Side-chain requirements of a minibinder against a MarR-family regulator

The target is a MarR-family DNA-binding transcriptional regulator from Actinomycetes: MTDPDPLSLERQVCFALAVANRAVLSVYRPILAPMGLTHPQYLVMLALWEESPRSVKGIAEALQLDSPTLSPLLKRLEAQGLLTRGRAADDERRIDVELTAAGRDLREQALAVPPAVIEALGASLDELEDLHRVLTTVNAKALAAGALKESR

The starting design is a 79-residue minibinder: SNYEYIREYFANQLQKLERRLLRYIKSGEISAKEALRMVTKMKSAAEKAAKTGIGARAYKIFIPFLSKLQKKLEKLASQ

The two are predicted to dock like this:
Amino acid sequence: MTDPDPLSLERQVCFALAVANRAVLSVYRPILAPMGLTHPQYLVMLALWEESPRSVKGIAEALQLDSPTLSPLLKRLEAQGLLTRGRAADDERRIDVELTAAGRDLREQALAVPPAVIEALGASLDELEDLHRVLTTVNAKALAAGALKESR
Amino acid sequence: SNYEYIREYFANQLQKLERRLLRYIKSGEISAKEALRMVTKMKSAAEKAAKTGIGARAYKIFIPFLSKLQKKLEKLASQ
Repeated sequence: MTDPDPLSLERQVCFALAVANRAVLSVYRPILAPMGLTHPQYLVMLALWEESPRSVKGIAEALQLDSPTLSPLLKRLEAQGLLTRGRAADDERRIDVELTAAGRDLREQALAVPPAVIEALGASLDELEDLHRVLTTVNAKALAAGALKESR
Repeated sequence: SNYEYIREYFANQLQKLERRLLRYIKSGEISAKEALRMVTKMKSAAEKAAKTGIGARAYKIFIPFLSKLQKKLEKLASQ
């Protein structure tokens, strides 16, 4: 039996995660393009379809993003006519983001995205549920160890 | 072979969409013709996606559900 090399590239979890992320995002790109969305923009829209209006800070927290990363995404989506940004009437320090009619209607086109991605990956629902559970566990352990503080 | 899952997913989601559209039409938030235009646009987009590209089979499953809803809205809009 061969002793596994602890530094073998193919055995590194960090490498597997980096490749899986790039591979999955390459599946999303052609599916999202007809909707005019990049993957990060799609995540912003998902957050707003859950709750609109929603504060910029609330969106950043939901997506685990910092404000410098989120701000350009919101600017592009606003230029596309999918949302508006404005100061809250009761708190001039809070910026609220609200879907336009076009942004709300885009949700109905997005109904096809999850099944299209599942079909393209060819993975079973059980495999995807297991992957999500494992990733959620890893994220929770990283947080407990002090990671991901930047987006909080 | 995720066919049955995808078919049930679209059945459920289009049933929910139909209920939302009918509620909006009753309340006057949207006309039947506006709802028909939205579903027609969704169907046209699905037909394009079904011809090529990644995920095409899911769109092929989607189209019959969209056609069924479209027909219901056509009848409503013609009144």

The site is mostly helical, running from target D105 to L125 and taking in V27, P30 and I31. Binder helix 1 lies along target residues from E108 to L125, helix 2 meets E108, the following loop reaches the patch around I31, and helix 3 covers A112, P115, A116 and E119.

All structures and binding effects here are computed estimates awaiting experimental confirmation. Each round edits the best binder so far, called the template, and is compared with it.

1. With Q13R and G55A, the predicted interface is far worse than the template's. In helix 1, arginine keeps glutamine's contact with target L111. Loop residue G55 only grazes target A116, E119 and A120, whereas alanine presses against I31 and A116, and binder A58 loses target P115. The added methyl may displace helix 3, although the two edits are not separated.

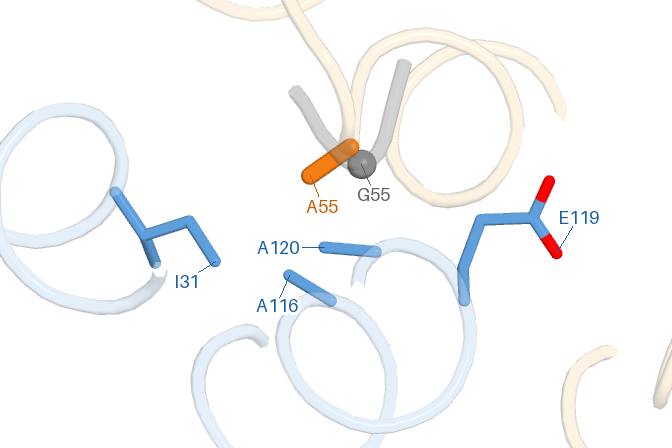
G55A, with the old residue in gray, the new in orange, and target I31, A116, E119 and A120 in blue. Each close-up shows one of several predicted models, with close polar atoms joined by dashes; some don't hold up in repeat predictions, and the text doesn't count them.

2. Once R20F and A45G are introduced, the design is expected to be a weaker binder. R20 in helix 1 forms a salt bridge with target E108, despite the like charge of R107 nearby, and A45 in helix 2 brushes target Q109. Neither replacement holds a contact. The lost charge pair is a plausible cause, though glycine may also loosen helix 2.

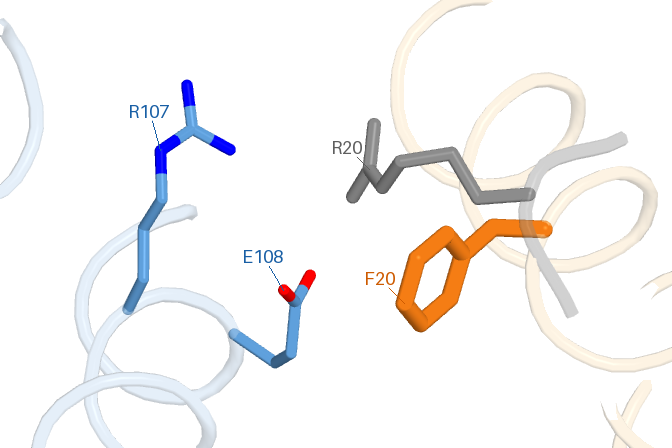
R20F beside target R107 and E108.

3. The edit I6V is modelled as destabilizing for binding. Isoleucine in helix 1 spans target P115 and E119, while valine, one carbon smaller, reaches only P115. The extra reach appears useful.

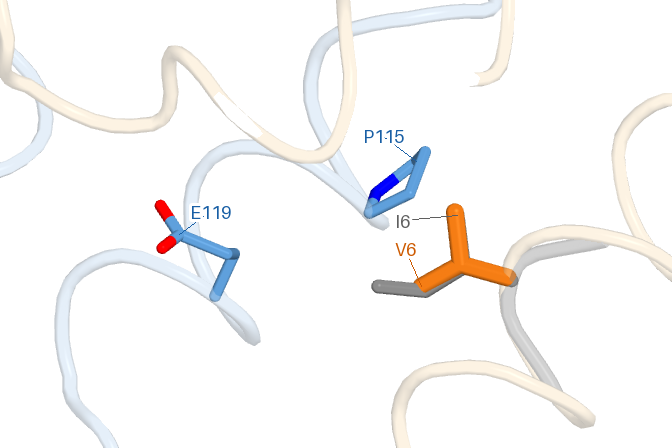
I6V with target P115 and E119.

4. If the binder undergoes A58L, the complex is predicted to form far less readily. A58 in helix 3 sits against target P115 and A116, and the leucine variant cannot be placed reliably. The helices probably approach too closely to admit the larger side chain.

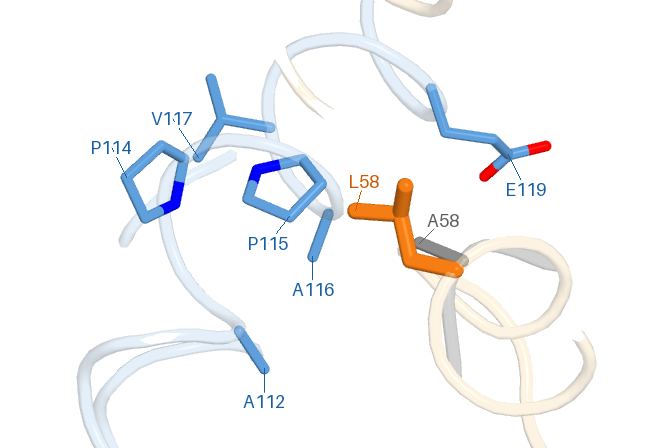
A58L laid onto the template's pose, near target A112, P115, A116 and E119.

5. The Y9L variant is computed to bind far worse than the template. In helix 1, Y9 rests on target L111 and P115 and hydrogen-bonds to the L111 backbone. Leucine has neither ring nor hydroxyl, which may be why no dependable binding mode emerges.

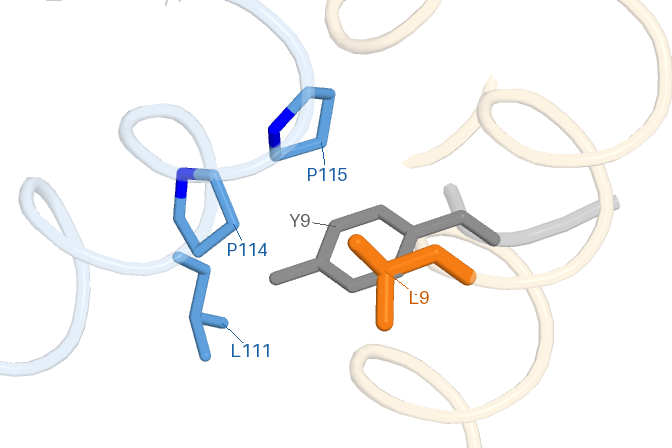
Y9L with target L111, P114 and P115.

6. With F10W in place, the binder is predicted to hold the target much more loosely. F10 in helix 1 lies on target A112 and P115, and tryptophan keeps both while adding L111. The contacts do not explain the decline, though the bulkier ring may strain the fit.

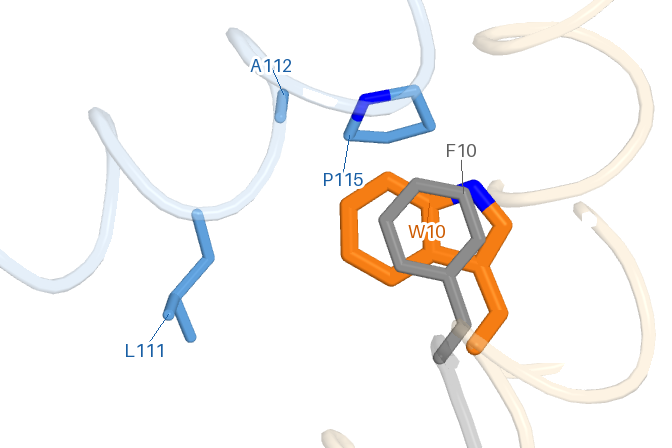
F10W against target L111, A112 and P115.

7. For F10D, the modelled interface is far worse than the template's. The ring's packing on target A112 and P115 gives way to an uncertain pose. Burying a carboxylate against these nonpolar residues is probably costly.

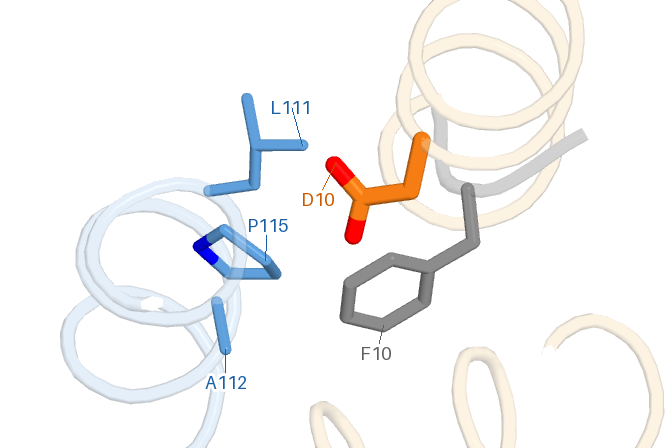
F10D laid onto the template's pose, with target L111, A112 and P115.

8. Introducing I30R makes the design a tighter binder in the prediction. The loop isoleucine has no lasting contact with the target, whereas the long, positive arginine forms a salt bridge with target D105. This pairing likely accounts for the gain, and I30R enters the template.

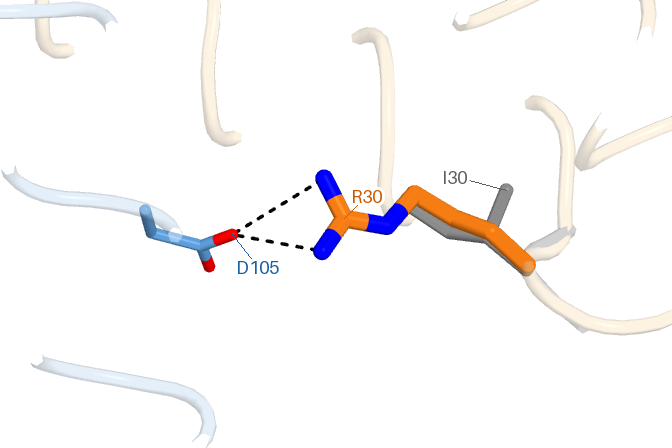
I30R beside target D105.

9. Together, F10W and M42R are computed to be strongly destabilizing for binding. In the template, F10 covers target A112 and P115, and M42 in helix 2 leans on target E108. The variant has no trustworthy pose. Since F10W is damaging alone, the effect of M42R remains unknown.

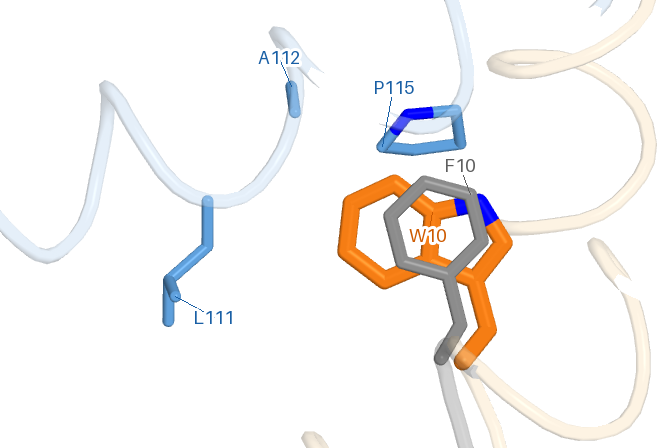
F10W near target L111, A112 and P115.

10. If the binder takes A56P and P64S, both in helix 3, the complex is expected to form more readily. A56 scarcely reaches target E119, while proline packs against it, and position 64 has no steady contact in either form. A backbone hydrogen bond to E119 passes from binder G55 to R57, and binder M42 and T52 gain target Q109 and P30, respectively. Proline may brace the start of the helix, but its share is not isolated. Both edits are carried forward.

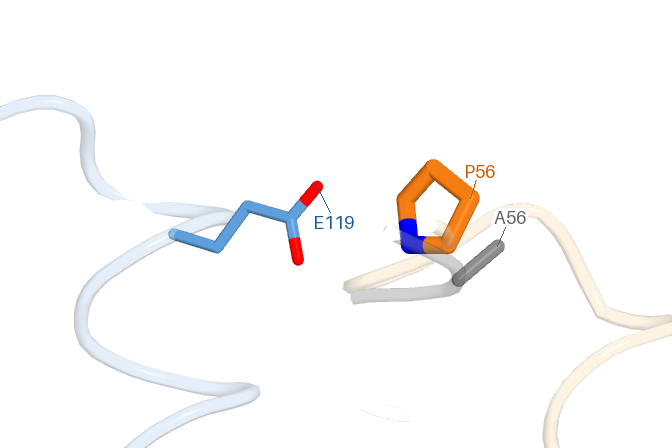
A56P beside target E119.

11. Against the template, the predicted binding of G55Y is far worse. Glycine skims target A116 and E119, whereas tyrosine lies on I31 and A120. Binder T52 loses target P30, and binder I54 loses I31, suggesting that the ring pushes its neighbours off the surface. A need for minimal bulk here would also fit round 1.

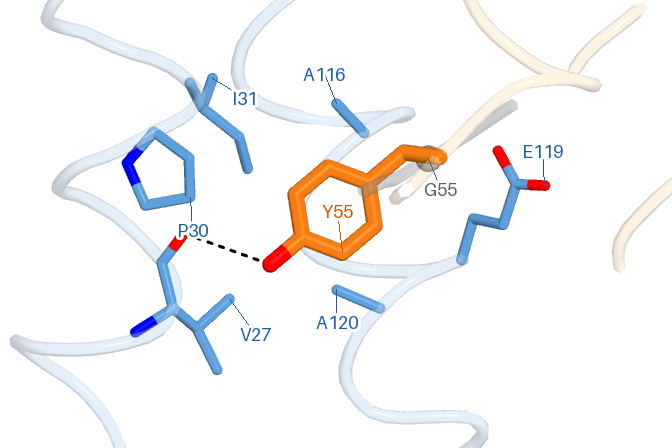
G55Y among target V27, P30, I31, A116, E119 and A120.

12. With R30M and R57P, the modelled binder grips the target far more loosely. Methionine gives up the salt bridge to target D105. In helix 3, proline still touches target E119 but lacks arginine's salt bridge and backbone hydrogen bond to it. Binder M38 also loses target D105 and E108, and contact with target Q109 passes from M42 to A45. Either edit could contribute, since both remove polar interactions.

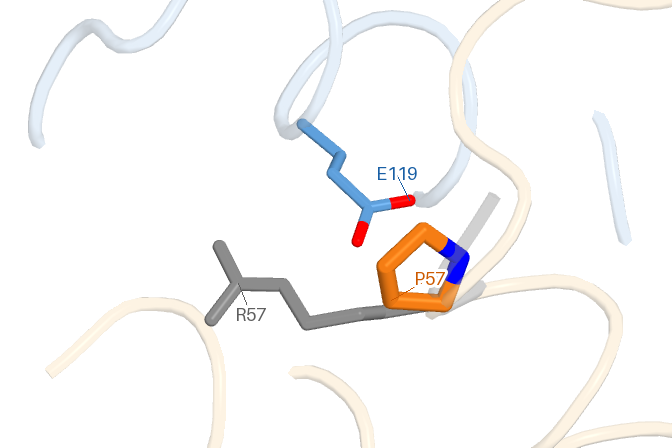
R57P beside target E119.

13. The computed interface for F10S is about as good as the template's. Serine leaves target A112 and only brushes P115. Binder Y9 loses its packing and hydrogen bond with target L111, while binder F62 gains contact there, perhaps in compensation. Position 10 thus seems to tolerate a small neutral residue better than added bulk or negative charge. The template keeps F10.

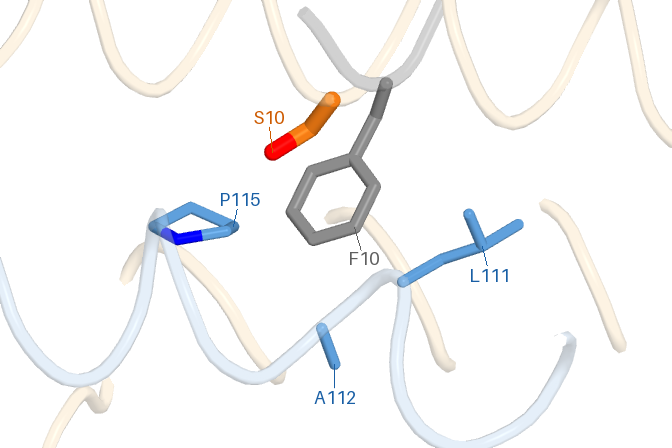
F10S with target L111, A112 and P115.

14. Once Q13V and M38L are introduced, the design is predicted to be a much weaker binder. Q13 contacts target L111, and M38 in helix 2 lies across target D105 and E108, but neither replacement keeps a steady contact. The binder shifts, its Y5 losing target L125 and its Y9 no longer packing on L111. The shorter, branched side chains may lack reach, though their effects cannot be separated.

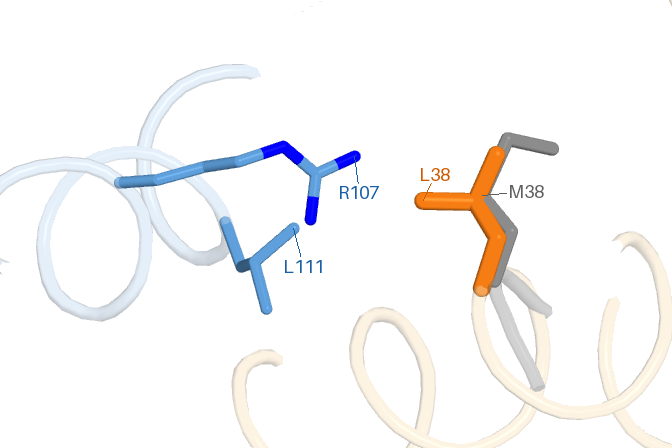
M38L, with the old binder laid onto the new pose, near target R107 and L111.

15. The edit F62N is modelled as strongly destabilizing for binding. The helix 3 phenylalanine covers target A112, which asparagine hardly reaches. A small polar amide probably leaves this nonpolar surface poorly shielded.

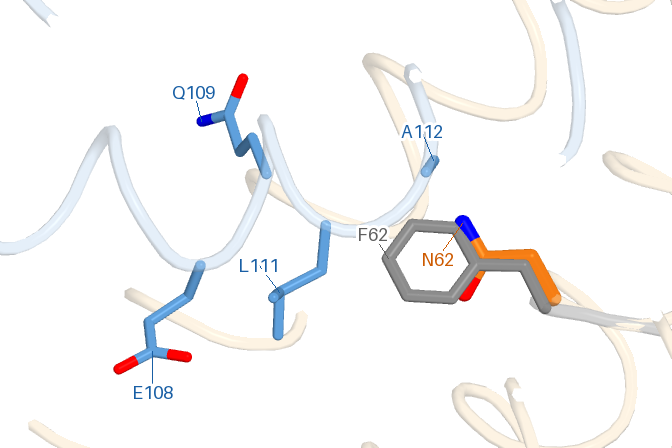
F62N with target E108, Q109, L111 and A112.

16. If the binder undergoes I54T, the complex is expected to form about as readily. Threonine keeps this loop position's contacts with target P30 and I31, although binder T52 loses P30. Its similarly branched shape apparently suffices. The template retains I54.

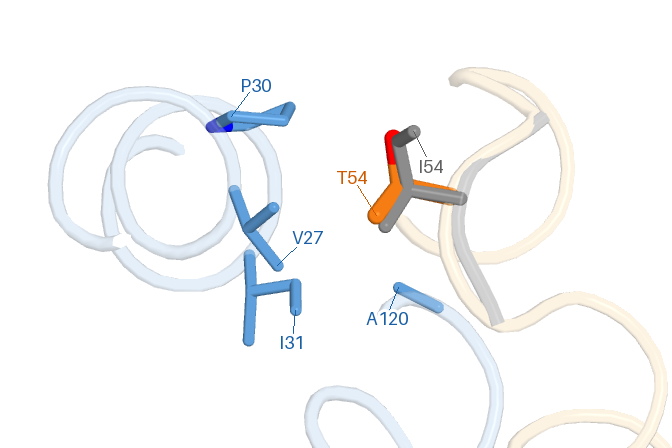
I54T among target V27, P30, I31 and A120.

17. The Y59F variant is computed to bind better than the template. The helix 3 ring stays on target A112 and A116 and now also meets I31. Removing the hydroxyl probably lets it settle into these nonpolar surroundings. Y59F is kept.

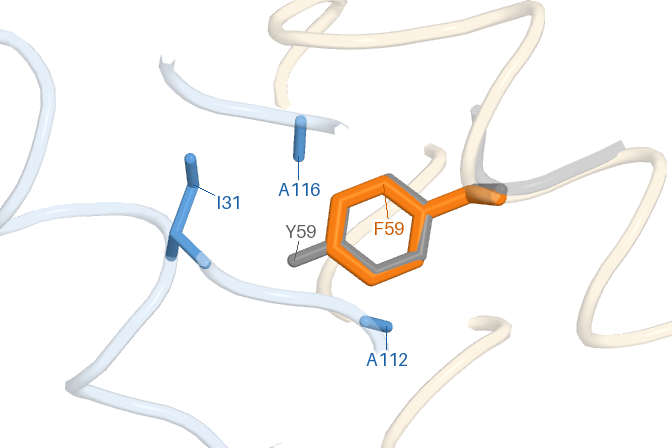
Y59F against target I31, A112 and A116.

The best design overall carries I30R, A56P, Y59F and P64S, and is predicted to bind far better than the start, with a confidently modelled interface. Its sequence is: SNYEYIREYFANQLQKLERRLLRYIKSGERSAKEALRMVTKMKSAAEKAAKTGIGPRAFKIFISFLSKLQKKLEKLASQ

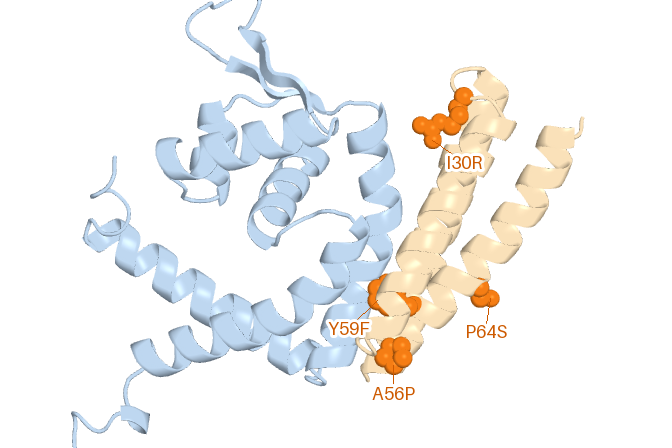
The final complex, with the target pale blue, the binder pale orange and side chains that differ from the start as orange spheres.

The predictions favor a closely fitted, largely nonpolar face over target I31, L111, A112, P115 and A116. On the binder, this means isoleucine at 6, a hydrogen-bonding tyrosine at 9, and phenylalanine at 59 and 62, with G55 and A58 kept small where the chains approach closely. Serine at 10 and threonine at 54 are tolerated without gain.

Around that face, the predictions favor partners for the target's acidic residues: binder R30 for D105 and, on the evidence of paired edits only, R20 for E108 and P56 and R57 for E119. Similarly qualified evidence supports keeping the long side chains of binder Q13 and M38. The changes to avoid are added bulk at 55 or 58, tryptophan or aspartate at 10, a shorter side chain at 6, and loss of the aromatic residues at 9 or 62.